The binder covers a mostly helical face of a DUF3052 domain-containing protein from an unclassified Azospirillum. One target helix runs through the middle of this surface, with an acidic loop on one side and a cluster of aromatic residues on the other. All structures and binding outcomes here are computed, with no affinity measurement behind them.

Target sequence: MPDTLPETLLLTPGTRARLIGLPKSLAPLFEPLPPGVHLNESGAEPAGWLMLFAKDRPALDAFATVAVSEVAYDGVLWIAHREDHLPADTVRQAMEPFGFDAVAAAPLTEAWMALRFRPKERVAPEI

Starting binder, a 70-residue minibinder: MTLKEIKKEFAEKVLKIQIELARIIHSVNKEAYENKDILTKEEKKFYKKLYRKLRKISKVLVAIYLMLTQ

Predicted structure:
């Protein structure tokens, strides 16, 4: 069986999740959510799952710091982008100052791709 | 300098501060995570409180950055 979108995006039931800058046209991708997912609730603790939608470079510049600040250390961080507005290499370069590496990609729609990031120390070195 | 040029210069400086603060918050979260099995209840509460205070500052910086770039 093919994975559902939540499975592809590693969004598990019961997770404290955050969507930053979600375009209205993409809202149906996240409805319904897995059971027990708490979307955009409480800022008391870091989110276990976070997706930033960076439509262009200004949005990336404004909100990458928010995404890094709000995702849990062991959490899942995605940055969604449109290649024709914001190339993947630009997204990867913007995340370098935070010490995050891209480790996966997933399509969301024809136009939108998501890149998953992890702290460099959590990316397994090649042997 | 024009107001537009002043706003751009301040925005760049604010963004540098935002980046450094995000690195600090990441480090706080990393430290709390790596030591979670040995931290006392009081120490866990300290990390949670520290995170919340740093996030408050981060939100203010984002608001200032948006003011300077819009």
């Amino acid at each position: 069986m093919p994975d559902t979108l939540p499975e592809t995006l590693l969004l598990t039931p019961g997770t404290r999740a955050r969507l930053i800058g979600l375009p209205k046209s993409l809202a149906p991708l996240f409805e319904p959510l897995p059971p027990g997912v708490h979307l955009n609730e409480s800022g008391a603790e870091p989110a276990g799952w976070l997706m930033l939608f960076a439509k262009d470079r200004p949005a990336l510049d404004a909100f990458a710091t928010v995404a890094v600040s709000e995702v849990a250390y062991d959490g899942v961080l995605w940055i969604a982008h449109r290649e024709d507005h914001l190339p993947a290499d630009t997204v990867r370069q913007a995340m370098e100052p935070f010490g995050f590496d891209a480790v996966a990609a997933a399509p969301l729609t024809e136009a939108w791709m998501a890149l998953r990031f992890r702290p460099k120390e959590r990316v397994a070195p090649e042997i | 300098m024009t107001l537009k040029e002043i706003k751009k210069e301040f925005a760049e400086k604010v963004l540098k501060i935002q980046i450094e603060l995000a690195r600090i918050i990441h480090s706080v979260n990393k430290e709390a995570y790596e030591n979670k099995d040995i931290l006392t209840k009081e120490e866990k509460k300290f990390y949670k409180k520290l995170y919340r205070k740093l996030r408050k500052i981060s939100k203010v910086l984002v608001a200032i950055y948006l003011m300077l770039t819009q």

Binder helix 1 lies along the target's T65, S69, Y73 and F98, while helix 2 reaches from the target's loop at G43–P46 to its V66 and F63. Each step makes substitutions in the template, meaning the best design so far.

## Step 1: Y51F

Y51, on binder helix 2, rests against the target's E45 and P46 and hydrogen-bonds to the backbone of its S69. Engagement of the target by the Y51F variant is predicted to wane. The phenylalanine holds no lasting contact, which suggests that the missing hydroxyl helps to seat the ring. The starting design remains the template.

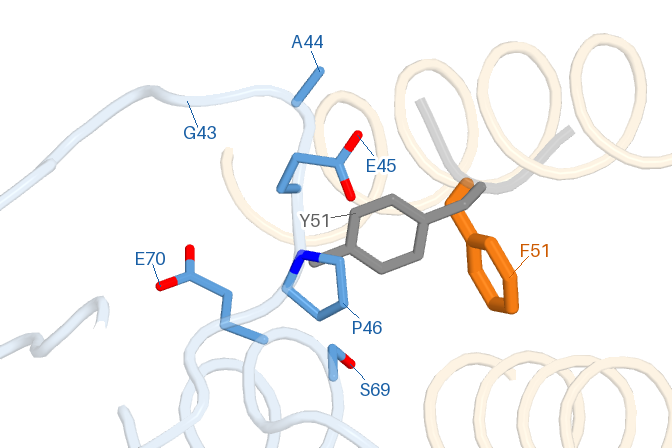
Y51F near the target's E45, P46 and S69, with the old side chain gray, the new one orange and target residues blue. The close-ups each come from a single predicted structure, whose polar contacts are dashed; the discussion ignores those that don't recur across predictions.

## Step 2: R23M and Y51K

R23, on binder helix 1, hydrogen-bonds to the backbone of target P97 and leans on F98, while binder Y51 links the acidic loop to target S69. The R23M and Y51K pair is predicted to underperform the template. Methionine keeps only the F98 contact, and lysine just grazes target P46. Two backbone hydrogen bonds vanish together, so either substitution could be responsible, and neither is kept.

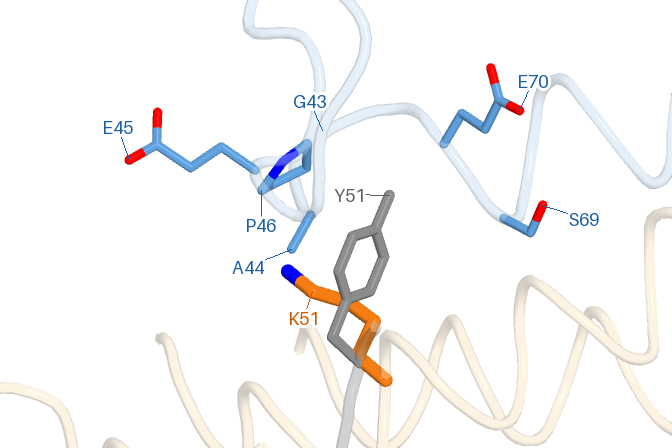
Y51K beside the target's E45, P46 and S69.

## Step 3: V62I

V62, on binder helix 2, sits against target V66. In the V62I variant, predicted recognition of the target is about equal to the template's. Isoleucine retains that contact and also reaches target A62. The extra carbon seems to fit without adding much, so valine stays.

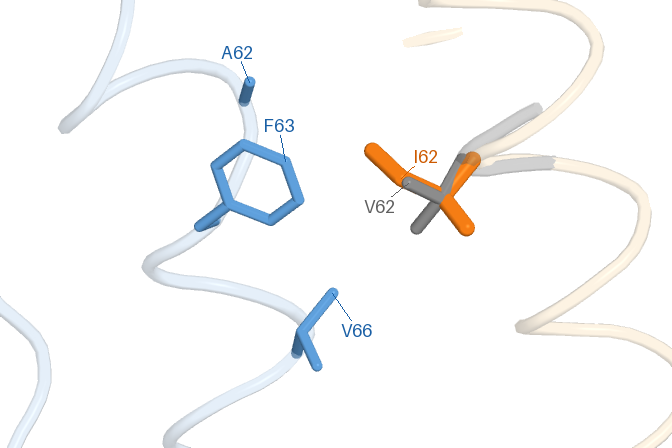
V62I among the target's A62, F63 and V66.

## Step 4: S58L

The binder takes S58L, at a helix 2 serine that only brushes target S69. The predicted outcome for binding is an improvement. Leucine packs against T65 and V66 on the target's central helix, and binder Q18 gains a hydrogen bond to the backbone of target A62, although binder V62 loses touch with V66. The likely benefit is that a nonpolar side chain now covers a surface that serine was too short to reach. This variant becomes the template.

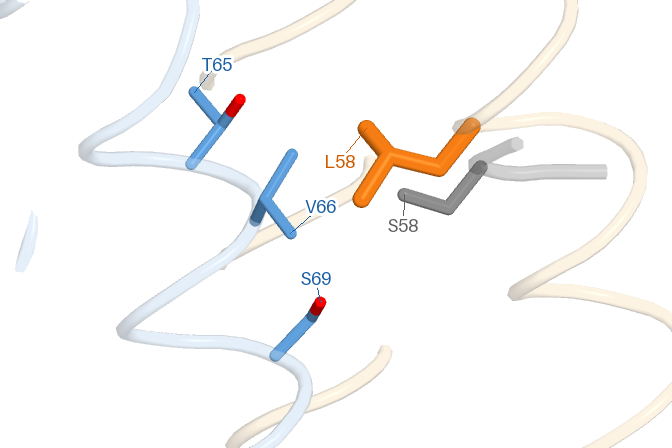
S58L facing the target's T65, V66 and S69.

## Step 5: V62W

In the new template, binder V62 contacts target F63. Engagement by the V62W variant is expected to weaken. Tryptophan touches the target's F63 and V66 and hydrogen-bonds to its A62 backbone, but binder helix 1 loses the L15 contact with target D61, the Q18 bond to target A62 and the K30 salt bridge to target E121. The large ring may disturb the seating of the other helix, and it is not kept.

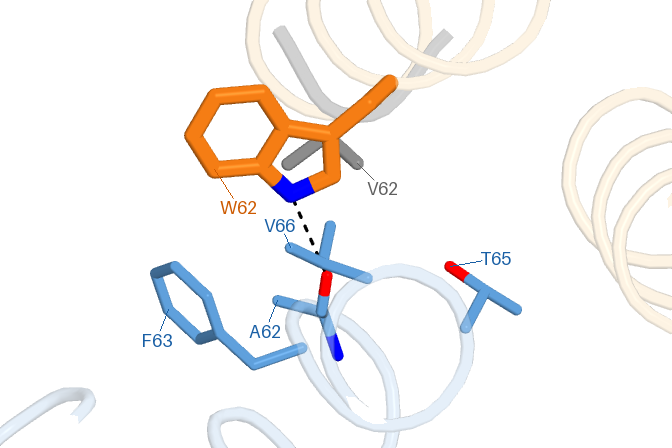
V62W against the target's A62, F63 and V66.

## Step 6: R52Y and Y65F

On binder helix 2, R52 makes only glancing contact with target A44, and Y65 lies on the target's D61 and A62. Together, R52Y and Y65F are predicted to roughly match the template. Each new residue makes the same contacts as the old one, suggesting that neither the arginine's charge nor the tyrosine's hydroxyl contributes much. The template is unchanged.

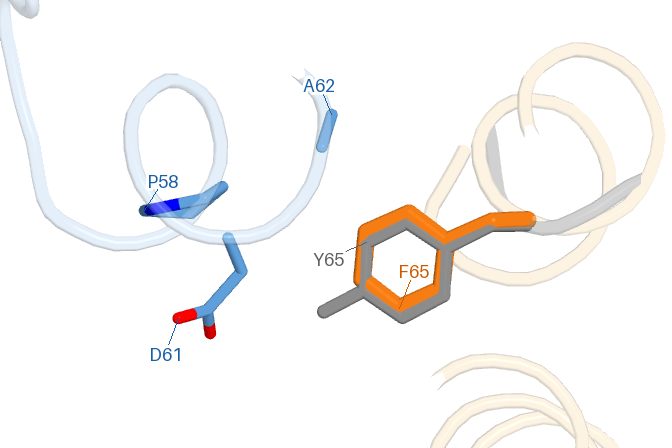
Y65F near the target's P58, D61 and A62.

## Step 7: Q18E and A22Y

On binder helix 1, Q18 hydrogen-bonds to the target's T65 and A62 backbone, and A22 nestles against its T65 and F98. With Q18E and A22Y, modelled recognition is much the same as the template's. Glutamate keeps only the T65 interactions. Tyrosine spreads over the target's V68, S69 and F98 and bonds to the F98 backbone, while binder R23 loses its hold on P97 and F98. Gains and losses may cancel, and the pair is set aside.

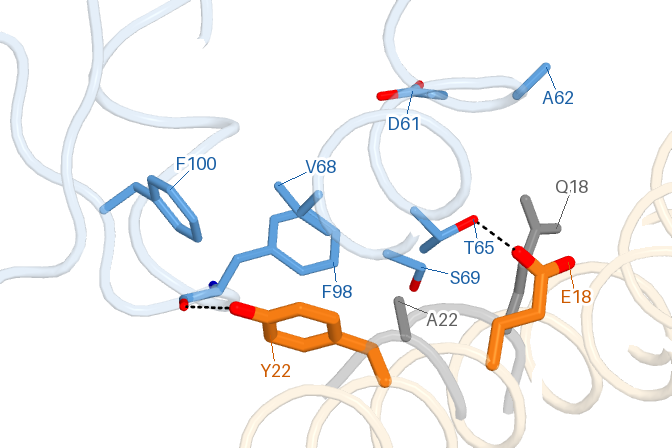
A22Y and Q18E near the target's A62, T65, V68, S69 and F98.

## Step 8: L15Q and L58D

The substitutions are L15Q, where the helix 1 leucine touches target D61, and L58D, where the leucine covers the target's T65 and V66. Binding is predicted to decline. Glutamine finds a hydrogen bond to the D61 backbone, but aspartate scarcely reaches the central helix. Trading nonpolar packing for a charge that prefers water is the likelier cause, though L15Q may share in the loss. Both leucines stay.

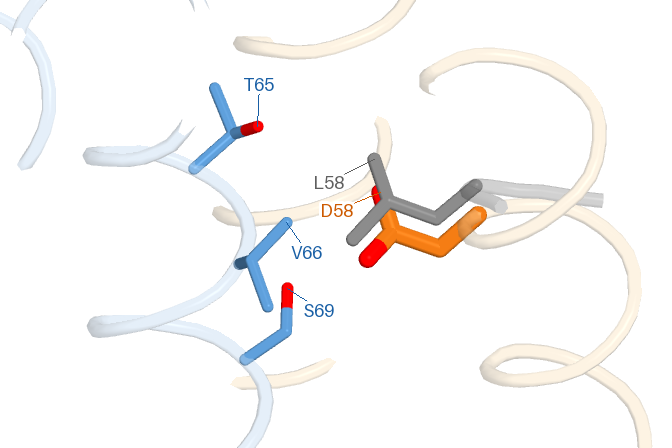
L58D opposite the target's T65, V66 and S69.

## Step 9: K48R

K48, on binder helix 2, forms a salt bridge with target E45. Predicted engagement by the K48R variant is essentially unchanged. Arginine makes only a faint contact with E45, so the bridge appears to be worth little, as is common for charge pairs exposed to water. Lysine is retained.

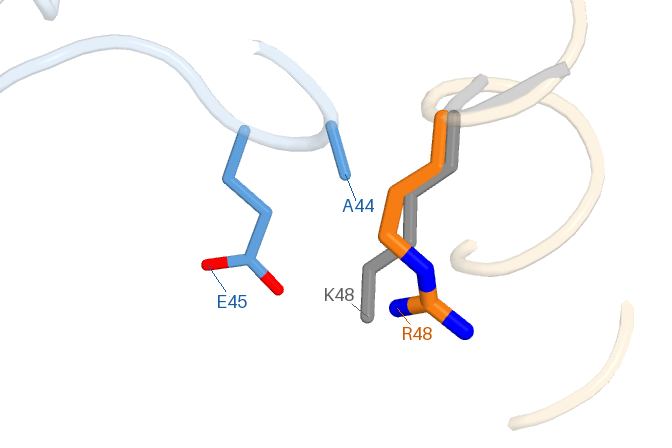
K48R beside the target's A44 and E45.

## Step 10: R55M and K59F

On binder helix 2, R55 touches target S69 and forms a salt bridge with target E70, but also lies near the positive charge of target R18. Binder K59 has no stable partner. The R55M and K59F pair is predicted to outperform the template.

Methionine fits against the target's G43, S69 and E70, and phenylalanine against its S42, G43 and V66. Relief of charge repulsion and added packing between the loop and the central helix plausibly outweigh the lost salt bridges, from binder R55 and also K48. The credit cannot be divided between the two substitutions, and both enter the template.

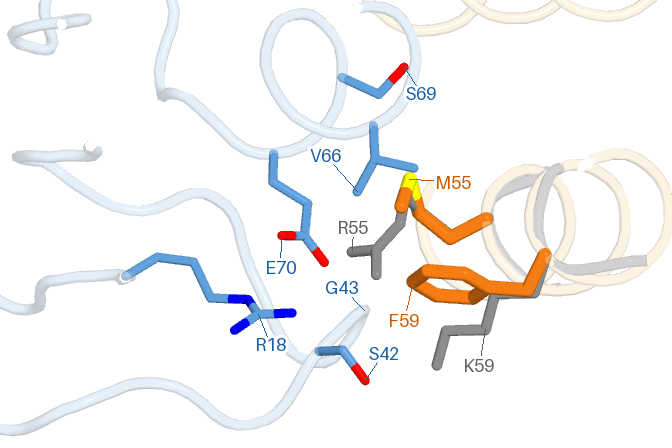
R55M and K59F among the target's R18, S42, G43, V66, S69 and E70.

## Step 11: Q18W and Y33E

Binder Q18 bonds to the target's A62 and T65, while Y33, further along helix 1, lies against its Y73 and D74. In the Q18W and Y33E variant, predicted recognition is far poorer than in the template. Tryptophan packs against A62 and T65 and keeps only the T65 hydrogen bond. Glutamate gives up Y73 and puts a negative charge beside D74. Repulsion and lost aromatic packing are plausible causes, though the bulky tryptophan may contribute. Both are dropped.

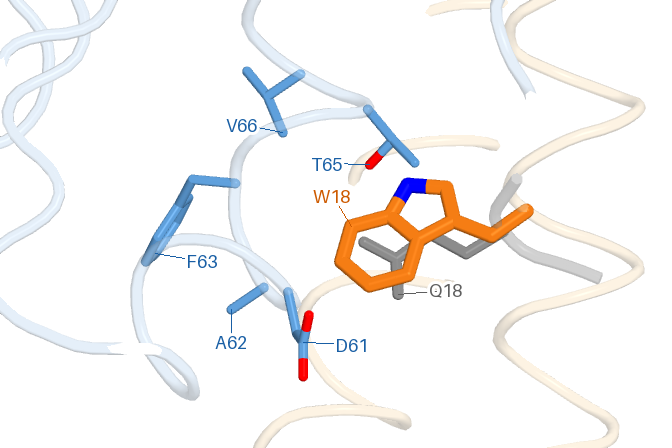
Q18W near the target's D61, A62 and T65.

## Step 12: R52K

In the current template, binder R52 hydrogen-bonds to the backbone of target A44. With R52K, no real change in binding is predicted. Lysine merely skims target G43, and binder Y51 picks up a bond to A44, which may compensate. Arginine stays.

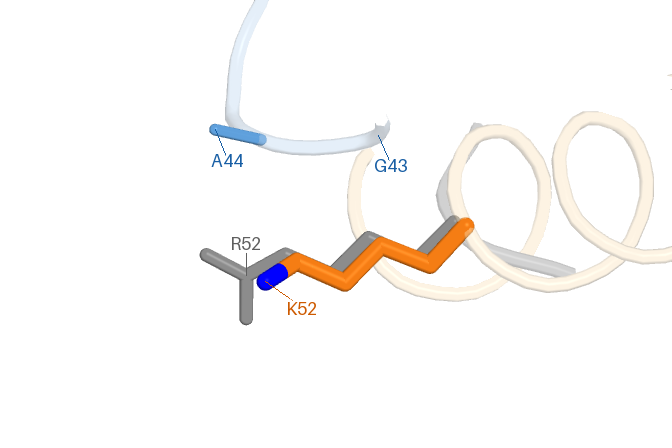
R52K next to the target's G43 and A44.

## Step 13: R23Y and Y33D

Binder R23 bonds to the backbone of target P97, and binder Y33 contacts the target's Y73 and D74. Engagement by the R23Y and Y33D variant is predicted to fall sharply. The new tyrosine preserves the P97 bond and packs against P97 and F98. Aspartate, however, loses the packing and sits near the like charge of D74, and binder H26 slips off the target's V68 and P119. The resemblance to step 11 points to an acid at position 33 as the problem, although neither step isolates it. The pair is discarded.

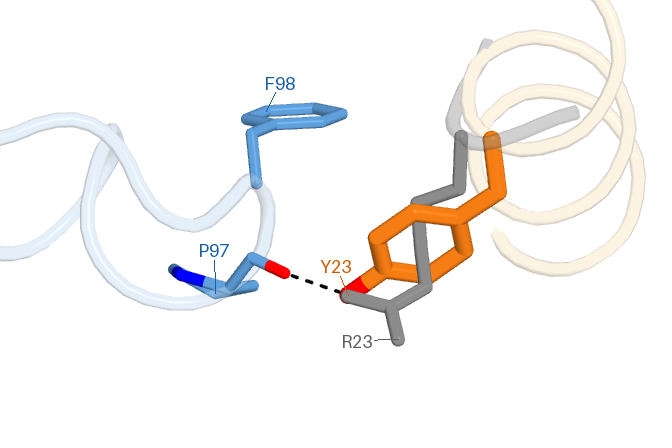
R23Y at the target's P97 and F98.

## Step 14: K30Y and Y51W

K30, on binder helix 1, touches target Y73 and forms a salt bridge with target E121, while binder Y51 spans the target's E45, P46 and S69. The K30Y and Y51W pair is expected to fall short of the template. Y30 keeps Y73 but cannot form the bridge. W51 retains the S69 hydrogen bond and covers the target's G43–P46 and E70, while binder M55 loses G43. The lost charge pair or crowding by tryptophan could explain the result, and neither substitution is kept.

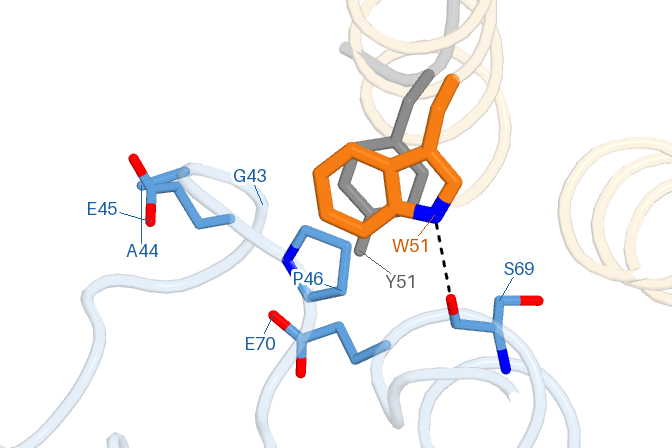
Y51W along the target's G43–P46 loop, S69 and E70.

## Step 15: Y65L

Binder Y65 rests on the target's D61 and A62. In the Y65L variant, computed recognition is on a par with the template's. Leucine touches only A62. Together with step 6, this suggests that an aromatic ring is optional here. The template keeps its tyrosine.

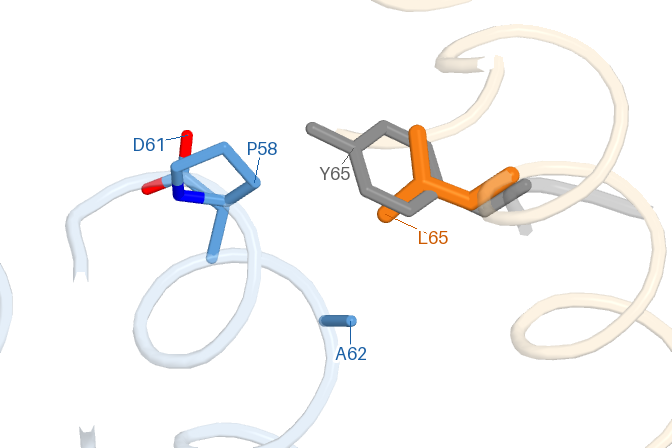
Y65L by the target's P58, D61 and A62.

## Step 16: Q18M and F59Q

The binder receives Q18M, at the glutamine bonded to the target's A62 and T65, and F59Q, at the ring lying on its S42, G43 and V66. Predicted binding stays about level. Methionine replaces hydrogen bonds with packing on A62 and T65, while glutamine trades packing for a hydrogen bond to S42. Either both positions are flexible or the effects offset each other. The template stands.

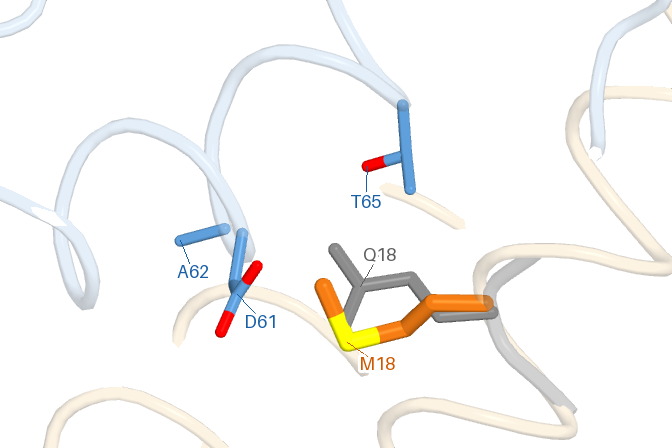
Q18M against the target's D61, A62 and T65.

## Step 17: R23Q and I25V

On binder helix 1, R23 bonds to the target's P97 backbone and I25 touches its S69. Engagement by the R23Q and I25V variant is predicted to hold steady. Glutamine supplies the same bond and adds contact with target F98, and valine still reaches S69. A neutral hydrogen-bond donor seems sufficient at position 23, but with no gain the pair is not adopted.

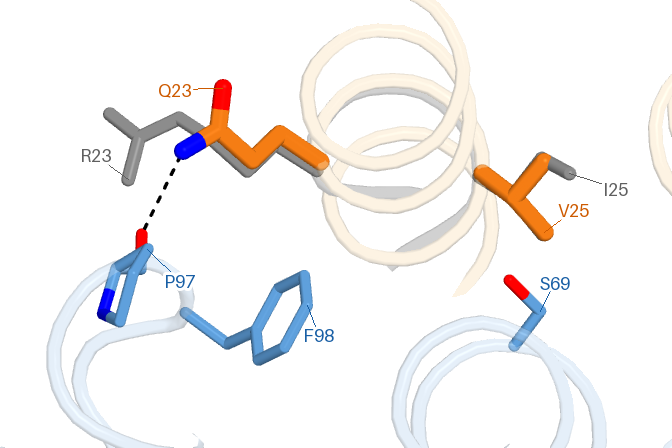
R23Q and I25V with the target's S69, P97 and F98.

## Step 18: L15I and L58F

Binder L15 contacts target D61, and binder L58 covers the target's T65 and V66. The L15I and L58F pair is predicted to do worse than the template. Isoleucine hardly reaches D61. Phenylalanine touches the target's T65, V66 and S69, but binder Q18 and N29 lose their bonds to the target backbone and H26 loses target V68. The ring may be too large to let helix 1 settle, though L15I could also contribute. Neither is kept.

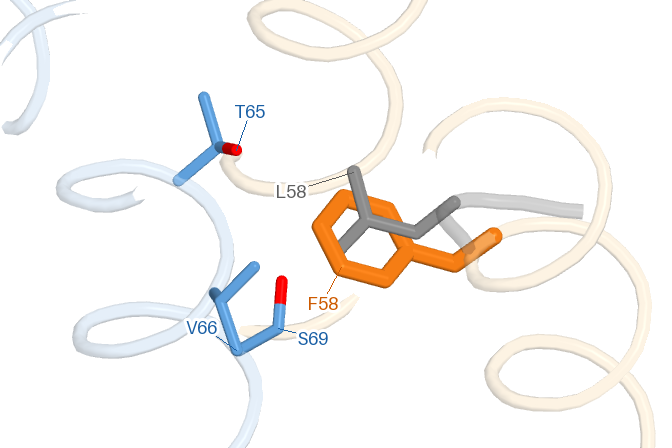
L58F over the target's T65, V66 and S69.

## The resulting design

The best design is the step 10 template, carrying S58L, R55M and K59F. Its interface is modelled with confidence, and it is predicted to bind far better than the starting design.

Final sequence: MTLKEIKKEFAEKVLKIQIELARIIHSVNKEAYENKDILTKEEKKFYKKLYRKLMKILFVLVAIYLMLTQ

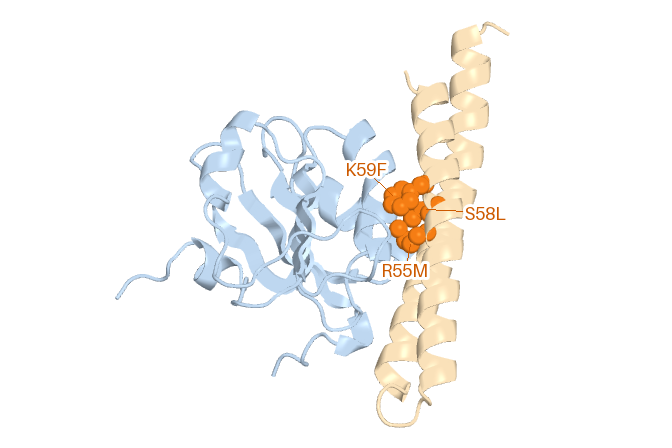
The final complex, with the target pale blue, the binder pale orange and the side chains that differ from the start as orange spheres.

## What this target wants

The predictions favor uncharged packing from binder helix 2 onto the target's central helix and neighboring loop. Leucine at binder position 58, over target T65 and V66, is the one gain traced to a single substitution. Methionine at 55 with phenylalanine at 59 extends that patch toward target G43, though glutamine at 59 is tolerated alongside Q18M. Position 51 does best with tyrosine, which combines loop packing with a bond to the target's S69 backbone, and position 62 suits valine or isoleucine.

On binder helix 1, the favored design keeps H26, K30 and Y33 around target Y73, with K30 paired to target E121, and a hydrogen-bond donor at 23 for the target's P97 backbone. Binder positions 48, 52 and 65 accept the alternatives tried.

The predictions argue against tryptophan at 62 and phenylalanine at 51. From paired substitutions, they also caution against a charge or an aromatic ring at 58 and, most strongly, an acid at 33 beside target D74. Extra contacts from a larger side chain are not enough in these models, particularly when they come at the cost of contacts elsewhere.